Substitutions in a minibinder against YfnB

The target is YfnB, a putative HAD-family hydrolase from Bacilli. The site is a patch of helices, strands and loops where charged side chains lie beside exposed nonpolar ones.

Target sequence: MKRYRTLLFDVDDTILDFQAAEALALRLLFEDQNIPLTNDMKAQYKTINQGLWRAFEEGKMTRDEVVNTRFSALLKEYGYEADGALLEQKYRRFLEEGHQLIDGAFDLISNLQQQFDLYIVTNGVSHTQYKRLRDSGLFPFFKDIFVSEDTGFQKPMKEYFNYVFERIPQFSAEHTLIIGDSLTADIKGGQLAGLDTCWMNPDMKPNVPEIIPTYEIRKLEELYHILNIENTVSC

Starting binder sequence: MLSLDELDDASNDLYKMLFKINREIGDDIFKEVYIDMIAIAKKKYKNVDEVIDEYNKLGKKYSDSKKFIKLLNEWKEKYL

In silico complex, binder last:
């Protein structure tokens, strides 16, 4: 009997290149607004966005408040007055066109679906994640897609994973592996949910003492060794 | 009447609805419908009626799948 039968995949920076999609979307948004996008603004956006999503995770803001505030907050620091909701609407339109794959993702997923039941577990906006997965070509390989917005919860919440597990036929935590790039959302969340965890860490970020993944990889192809299967390429 | 952008958003919801019944309609039908829907999305259209015509052809092609047709009719009622 195989050690794992069920694989839970994160999307962004695990199988889809979110950094590439975000960088393009920011550039297009600032071009649309006729505002020069500087490296300082890119760094400040990252800080603001991370802070707002942390407030959301702590229950201090709604999802709508986060996404409708981040651009107006950014631009206010640089002397621009802006409609945050309008900018978010435009940004999401640019972002949802970003379906760049992480290197090796298509070959990996297409091979794994032959032997494993594959599921998506992702925090994000439902429309955006579905469109990006659709356009990436990965959509048909997954048994189900669990976007946080559709569940009313998010990673690493216990309630999110309970929602997911209730919808996986014959679910077995001991035969399930979660693969993701986020120590806090994927690895901590998976551990608290009783899963083995695989940390996708191509940038060799330092771990934290309280969050020890079962496996750590830098390239998706390393999963073949963990899963004890052959790497096959279809033409 | 929906714009072309609004119809593209509606088609994304059809993918989500299709995904929820993928086990019920069978893997082969699901993949064929998915491929056909991607082909619809990649075409250039002059107006919304051309896109609606493509989805009507899709329903005709898969008319033997009662579950897909029920889903497609629910989607049409919601958006069209």
């Amino acid at each position: 009997m195989k050690r794992y039968r069920t694989l839970l995949f994160d999307v962004d920076d695990t199988i889809l290149d979110f950094q590439a999609a975000e960088a393009l979307a920011l550039r297009l948004l600032f071009e649309d607004q006729n505002i020069p996008l500087t490296n300082d603004m890119k760094a400040q956006y990252k800080t603001i966005n991370q802070g707002l999503w942390r407030a959301f995770e702590e229950g201090k803001m709604t999802r709508d408040e986060v996404v409708n505030t981040r651009f107006s907050a950014l631009l206010k620091e640089y002397g621009y007055e802006a409609d945050g909701a309008l900018l978010e609407q435009k940004y999401r339109r640019f972002l949802e066109e970003g379906h760049q794959l992480i290197d090796g993702a298509f070959d990996l997923i297409s091979n794994l679906q032959q032997q494993f039941d594959l599921y998506i577990v992702t925090n994000g906006v439902s429309h955006t994640q579905y469109k990006r997965l659709r356009d990436s070509g990965l959509f048909p390989f997954f048994k189900d897609i669990f976007v946080s917005e559709d569940t009313g919860f998010q990673k690493p919440m216990k309630e999110y994973f309970n929602y997911v597990f209730e919808r996986i036929p014959q679910f077995s935590a001991e035969h399930t592996l979660i693969i993701g790039d986020s120590l806090t959302a994927d690895i901590k969340g998976g551990q608290l949910a009783g899963l083995d965890t695989c940390w996708m860490n191509p940038d060799m970020k330092p771990n934290v003492p309280e969050i020890i993944p079962t496996y750590e990889i830098r390239k998706l192809e390393e999963l073949y060794h963990i899963l004890n299967i052959e790497n096959t390429v279809s033409c | 009447m929906l714009s072309l952008d609004e119809l593209d958003d509606a088609s994304n919801d059809l993918y989500k609805m299709l995904f929820k019944i993928n086990r019920e309609i069978g893997d082969d039908i699901f993949k064929e419908v998915y491929i056909d829907m991607i082909a619809i999305a990649k075409k250039k259209y002059k107006n919304v009626d051309e896109v609606i015509d493509e989805y009507n052809k899709l329903g005709k092609k898969y008319s033997d799948s009662k579950k897909f047709i029920k889903l497609l009719n629910e989607w049409k009622e919601k958006y069209l």

The 80-residue binder meets this site with two helices. The first runs from target Arg93, past His127, Tyr130, Lys131 and Arg134, to the region around Lys143. The second rests on the loop holding target Phe139 and Pro140. All structures and outcomes here come from computer prediction, and none from experiment. Each design is made from the best one so far, called the incumbent, and compared with it.

1. What does Asp5Glu/Tyr15Phe, in the first helix, do to the starting design? Predicted binding is improved, and both substitutions are carried forward. Asp5 has no steady partner, whereas the longer Glu5 reaches target Arg93 to form a salt bridge. Phe15 lies against target Arg134 and Phe139 as the tyrosine does, but without a hydroxyl to accommodate. Either change could help, and this pair does not separate them.

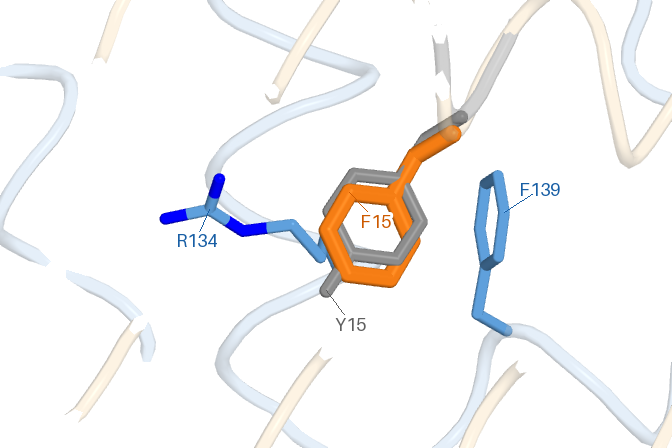
Tyr15Phe beside target Arg134 and Phe139, with the old side chain in gray, the new one in orange and target residues in blue. In every panel, a dashed line is a polar contact in that particular model; the text follows the consensus of the predictions, so the two can differ.

2. How does Phe19Glu/Lys31Ile/Tyr34Asn fare? The predicted effect is strongly negative. In the incumbent, Phe19 lies across target Phe139 and the stretch from Phe142 to Ile145, Tyr34 covers Phe139 and Pro140, and Lys31 only grazes Gln113 and Pro140. The variant cannot be placed reliably, so its contacts are unknown. Replacing a nonpolar ring with an acid near target Asp144 is a plausible cost, though any of the substitutions may contribute.

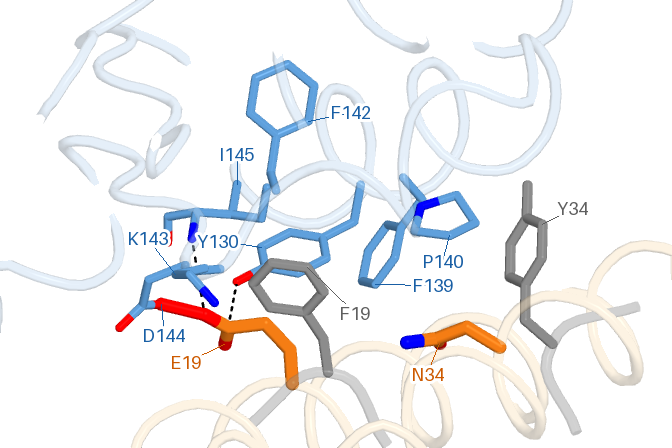
Phe19Glu and Tyr34Asn, with target Phe139, Pro140 and Phe142 through Ile145.

3. Does Arg23Lys, which keeps the positive charge, make a difference? It reduces predicted binding. Arg23 rests on target Pro169, which the shorter lysine hardly reaches, and neighbouring binder Asn22 loses its hydrogen bond to the backbone of target Lys143. Charge alone appears insufficient at this end of the first helix.

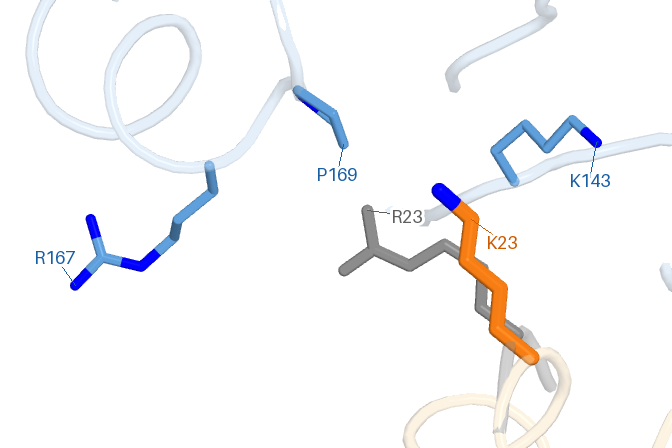
Arg23Lys near target Lys143, Arg167 and Pro169.

4. What follows from Asn12Tyr, in the middle of the first helix? Predicted binding is greatly reduced. The small amide of Asn12 fits against target His127 and Lys131, hydrogen bonding to both backbones and to the histidine side chain. No dependable complex emerges with tyrosine. Its ring is probably too bulky to sit comfortably this close to the target helix.

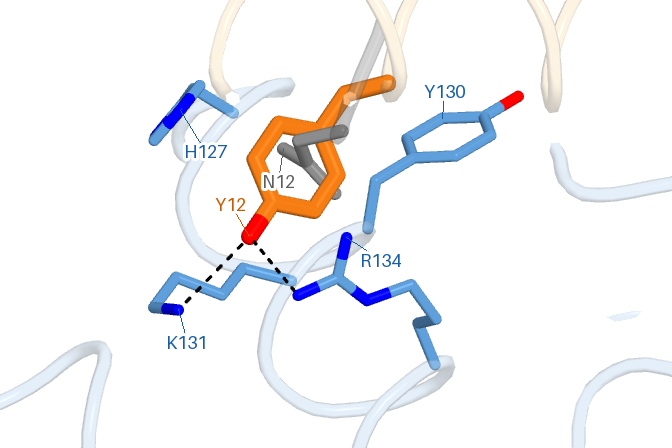
Asn12Tyr with target His127, Tyr130, Lys131 and Arg134.

5. What happens with Asp9Ala, one turn earlier? The predicted effect is negative. Asp9 forms a salt bridge with target Arg93 and leans on His127, although it also lies near the like charge of Glu96. Alanine removes that repulsion, but gives up the bridge and most of the histidine contact. The favorable contacts seem to outweigh the cost of the nearby acid.

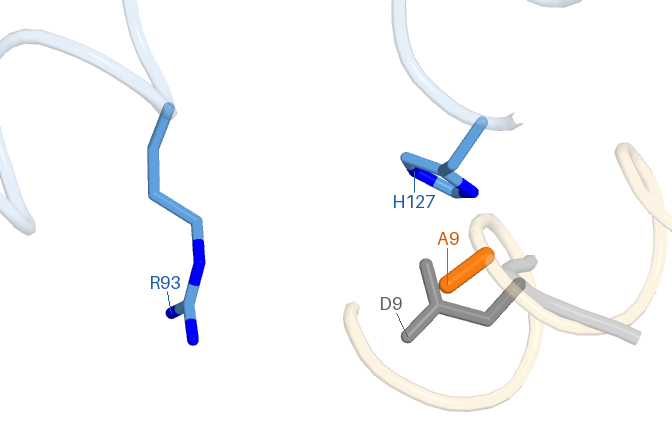
Asp9Ala beside target Arg93 and His127.

6. How does the interface respond to Tyr34Ala, in the second helix? Predicted binding is greatly improved, and this design becomes the incumbent. Alanine keeps contact with target Pro140 while giving up the tyrosine's contact with Phe139 and its hydrogen bond to the Arg134 backbone. Elsewhere, binder Asp8 and Asp27 gain salt bridges to target Arg134 and Lys143, respectively, and Phe19 reaches target Tyr130, although Ile38 leaves Arg134. These scattered changes suggest that removing the large ring lets both helices settle more favorably.

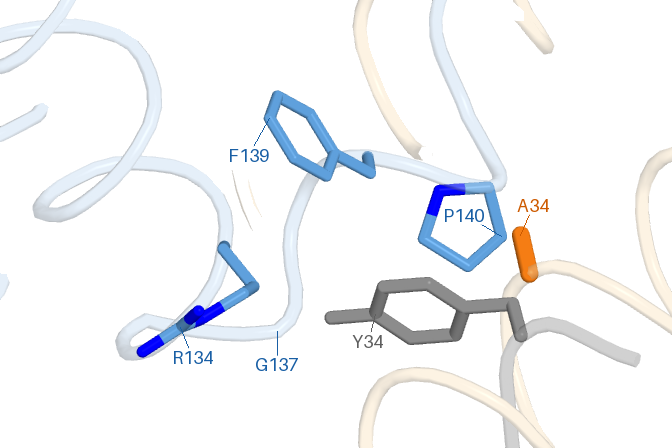
Tyr34Ala with target Arg134, Gly137, Phe139 and Pro140.

7. What does Asn12Leu do? Its predicted effect is positive, and Leu12 joins the incumbent. The amide's hydrogen bonds disappear, but leucine still touches target His127, Tyr130 and Lys131 and also reaches Arg134. Rings and the carbon stems of lysine and arginine offer nonpolar surface, which may explain why a hydrophobic residue of about asparagine's size suits this spot.

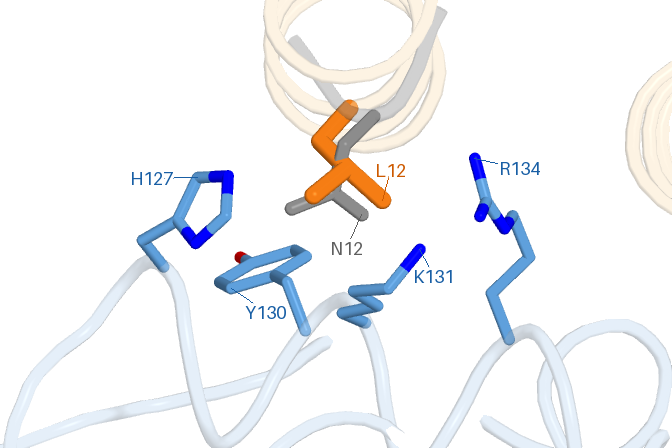
Asn12Leu among target His127, Tyr130, Lys131 and Arg134.

8. What comes of adding hydroxyls to the second helix with Phe30Tyr/Ala34Ser? Predicted binding is reduced. Tyr30 trades the phenylalanine's contact with target Pro140 for hydrogen bonds to the backbones of Phe139 and Phe142, while Ser34 stays on Pro140 as alanine does. Polar groups must shed water to enter an interface, and the new bonds may not repay that cost. Neither substitution is isolated here.

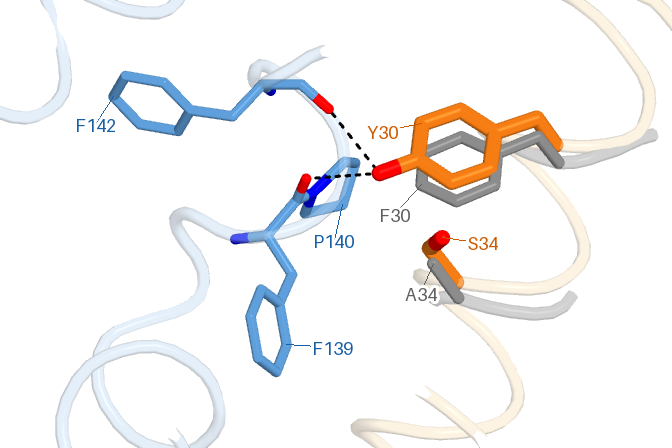
Phe30Tyr and Ala34Ser beside target Phe139, Pro140 and Phe142.

9. How does the charge reversal Lys16Glu turn out? The predicted effect is negative. From the first helix, Lys16 lies along target Tyr130, hydrogen bonds to Ser126 and forms a salt bridge with Asp150. Glutamate keeps the tyrosine contact but loses both polar links and puts its charge near Asp150. Exchanging attraction for repulsion is the likely cause.

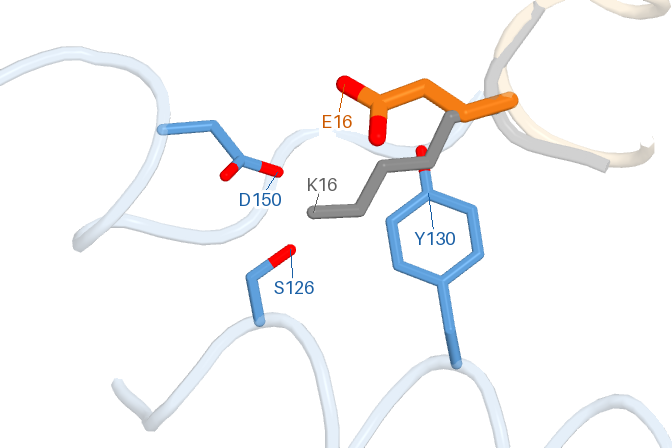
Lys16Glu with target Ser126, Tyr130 and Asp150.

10. What about Lys16Phe/Lys31Gln, which takes a positive charge from each helix? Predicted binding is sharply reduced, and the variant has no trustworthy placement. Phenylalanine cannot supply the polar links from Lys16 to target Ser126 and Asp150, while the other substitution alters a residue that now hydrogen bonds to target Gln113. The result fits a preference for lysine at position 16, though position 31 may share the blame.

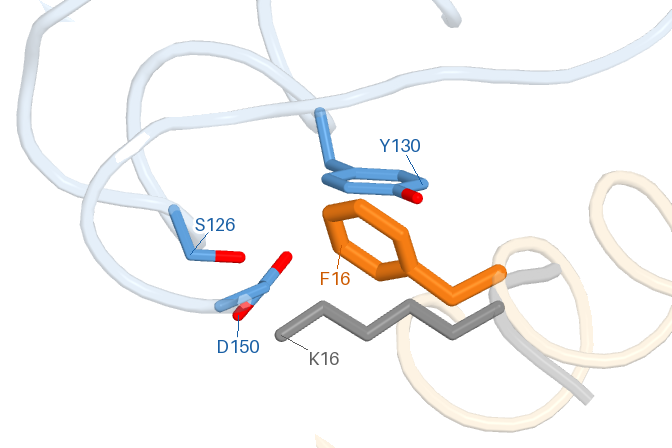
Lys16Phe laid onto the incumbent's pose, with target Ser126, Tyr130 and Asp150.

11. Where does Leu12Ala/Arg23Lys lead? It reduces predicted binding. Ala12 only brushes target His127, Tyr130, Lys131 and Arg134, the surface that leucine covers. Lys23 stays on target Pro169 but lacks arginine's hydrogen bond to Tyr119. Binder Asp8 gains a backbone hydrogen bond to target Arg134, and Asp9 a salt bridge to Lys131, yet these apparently do not compensate for the shortened side chains.

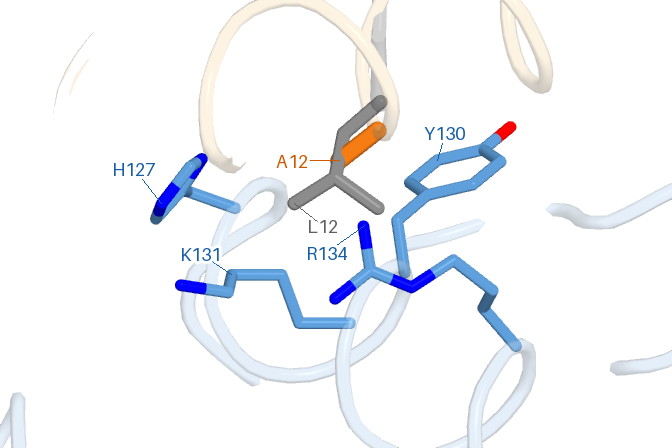
Leu12Ala facing target His127, Tyr130, Lys131 and Arg134.

12. How does Leu12Tyr/Phe19Gln compare? Its predicted effect is negative. Tyr12 touches target His127 and Tyr130 but loses leucine's contacts with Lys131 and Arg134. Gln19 leaves target Tyr130, stays against Phe139, Asp144 and Ile145, and hydrogen bonds to the backbones of Phe142 and Lys143. Binder Phe30 and Ala34 gain contact with target Phe139, while Ile38 leaves Gly137. Design 4 makes Tyr12 the likelier liability, but does not prove it.

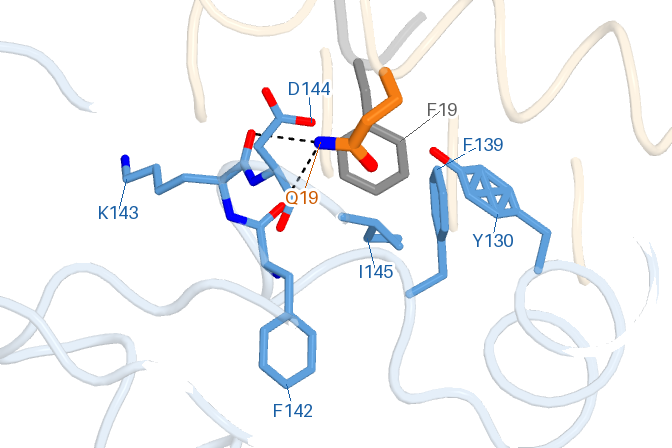
Phe19Gln with target Tyr130, Phe139 and Phe142 through Ile145.

13. What is the effect of Asp9Leu/Phe19Tyr/Ile35Val? Predicted binding is reduced. Leu9 loses the salt bridge to target Arg93 and the hydrogen bond to His127, which it scarcely contacts. Tyr19 keeps the phenylalanine's neighbours and adds a hydrogen bond to the target Phe139 backbone, and Val35 remains on Pro140. The losses at position 9 resemble those in design 5 and offer the simplest explanation, although the other substitutions could contribute.

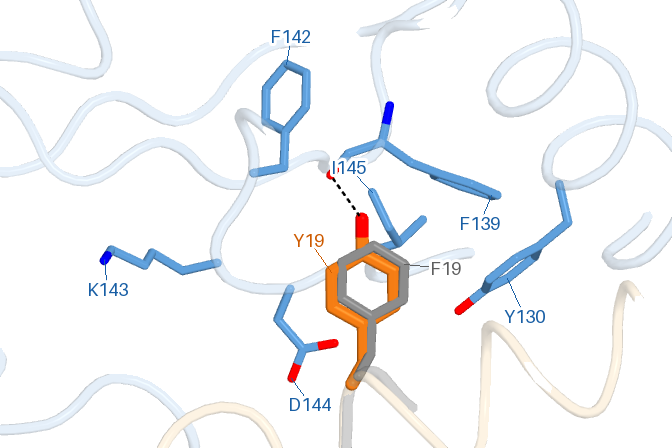
Phe19Tyr beside target Tyr130, Phe139 and Phe142 through Ile145.

14. What results from Leu12Asn/Phe19Gln/Lys42Leu? Predicted binding is improved, and all three substitutions enter the incumbent. Asn12 gives up contact with target Arg134 but recovers its hydrogen bonds to His127 and Lys131. Gln19 touches less of the target than phenylalanine, retaining Phe139 and Asp144, and hydrogen bonds to the Lys143 backbone. In the second helix, Leu42 stays against target Asp135 without lysine's hydrogen bond to that backbone. Binder Phe30 and Ala34 also reach target Phe139, and Asp8 adds a backbone hydrogen bond to Arg134. The gain belongs to the combination, and since leucine outperforms asparagine in design 7, the preference at position 12 may depend on its surroundings.

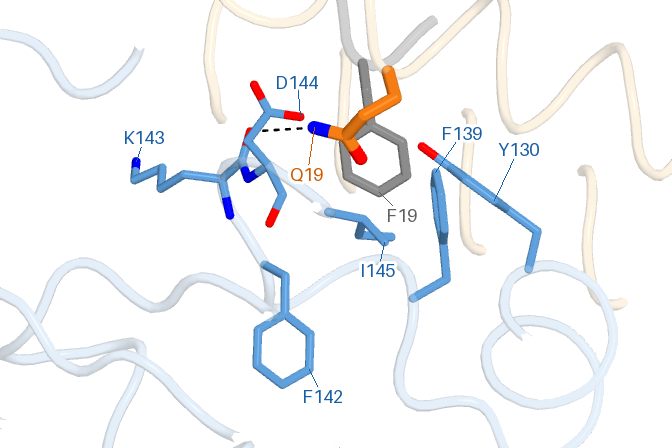
Phe19Gln near target Tyr130, Phe139, Lys143 and Asp144.

15. How does Asn12Phe/Phe30Tyr perform? The predicted effect is strongly negative. Phe12 keeps asparagine's neighbours and adds target Arg134, but cannot make the amide's hydrogen bonds. Nearby, binder Asp8 loses its backbone bond to Arg134, and Asp9 no longer rests on target His127. Tyr30 leaves target Pro140 and bonds to the Phe142 backbone. A ring at position 12 may displace the first helix, though Tyr30 also appears in design 8 and could share the cost.

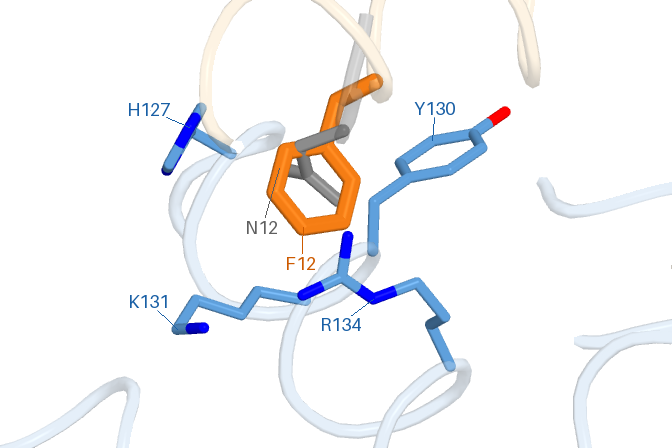
Asn12Phe with target His127, Tyr130, Lys131 and Arg134.

16. What does Asp9Trp/Arg23Thr/Lys31Ser bring? Predicted binding is greatly reduced. In the incumbent, Asp9 engages target Arg93 and His127, Arg23 meets Tyr119 and Pro169, and Lys31 hydrogen bonds to Gln113. A bulky neutral ring and two shorter side chains could disrupt all these links. Without a reliable model of the complex, the cause remains uncertain.

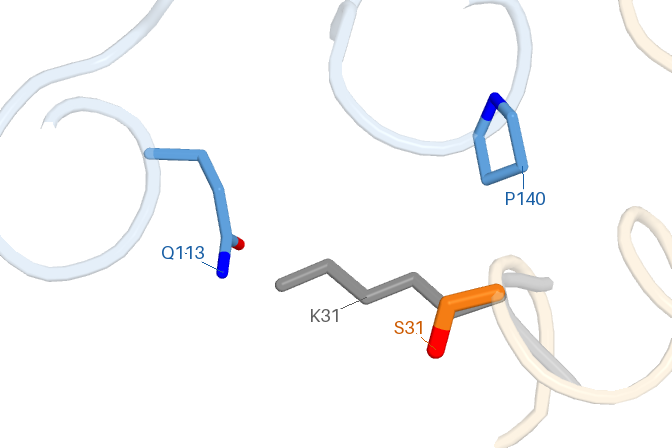
Lys31Ser laid onto the incumbent's pose, with target Gln113 and Pro140.

17. What if Phe15Tyr restores the starting residue? The predicted effect is large and negative. Both rings lie on target Arg134 and Phe139. Binder Asp8 loses its backbone hydrogen bond to Arg134, while Gln19 gains a bond to the target Phe142 backbone. These modest shifts do not explain so large an effect, although the hydroxyl may be costly to bury. This single substitution does isolate a preference for phenylalanine, which design 1 leaves open.

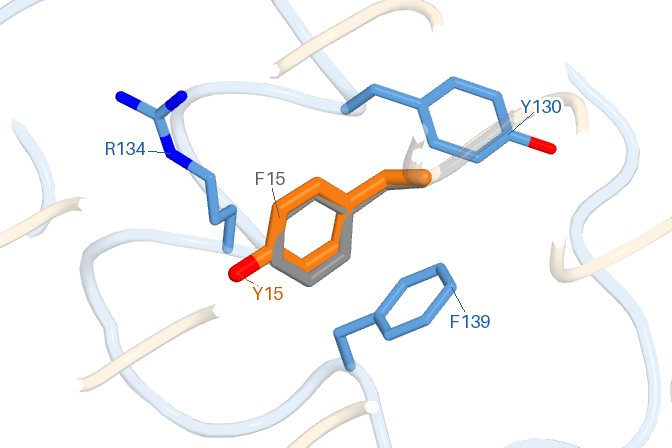
Phe15Tyr beside target Tyr130, Arg134 and Phe139.

18. What happens when Arg23Met removes a charge from the first helix? Predicted binding is essentially unchanged, and the incumbent keeps Arg23. Methionine loses the hydrogen bond to target Tyr119 but still rests on Pro169. Taken with the result for lysine in design 3, this suggests that how well a long side chain fits against the proline matters more than its charge.

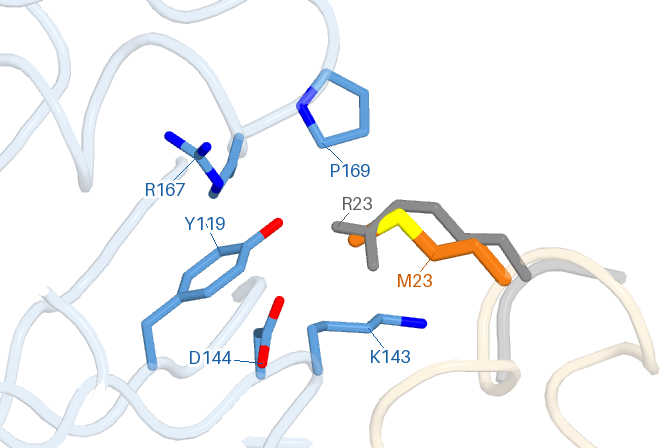
Arg23Met with target Tyr119, Arg167 and Pro169.

The best design overall is design 14, whose predicted binding is greatly improved over the start and whose interface is modelled with confidence. It differs from the start by Asp5Glu/Tyr15Phe/Phe19Gln/Tyr34Ala/Lys42Leu.

Final binder sequence: MLSLEELDDASNDLFKMLQKINREIGDDIFKEVAIDMIAIALKKYKNVDEVIDEYNKLGKKYSDSKKFIKLLNEWKEKYL

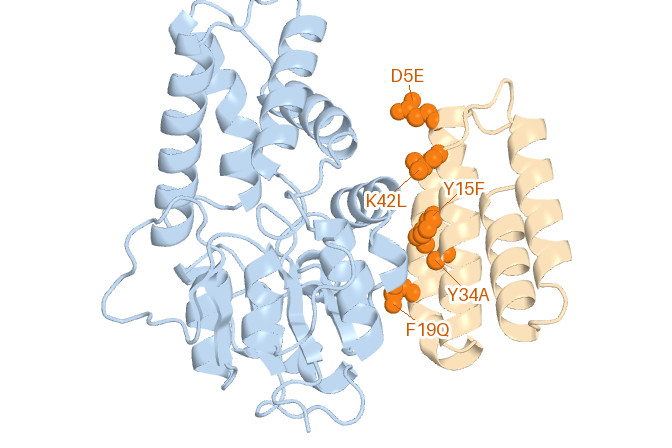
The whole final complex, with the target in pale blue, the binder in pale orange and side chains that differ from the start as orange spheres.

Along the binder's first helix, the predictions favor charges that complement the target. Acids at positions 5 and 9 face Arg93, Asp8 faces Lys131 and Arg134, and Lys16 faces Asp150, with single substitutions supporting Asp9 and Lys16. Position 12 suits a medium-sized asparagine or leucine against target His127 and Lys131, and position 15 strongly prefers phenylalanine to tyrosine against Arg134 and Phe139. Position 19 accommodates phenylalanine or, in the final combination, glutamine. Position 23 accepts arginine or methionine against target Pro169.

On the second helix, the predictions favor a nonpolar face over target Phe139 and Pro140, with a small alanine at position 34 among Phe30, Ile35 and Ile38. They disfavor aromatic rings at binder position 12, tyrosine at 15 or 34, lysine at 23, and loss of the complementary charges at 9 and 16. Glutamate at 19 and hydroxyls from Tyr30 or Ser34 also deserve caution, though that evidence comes only from combined substitutions.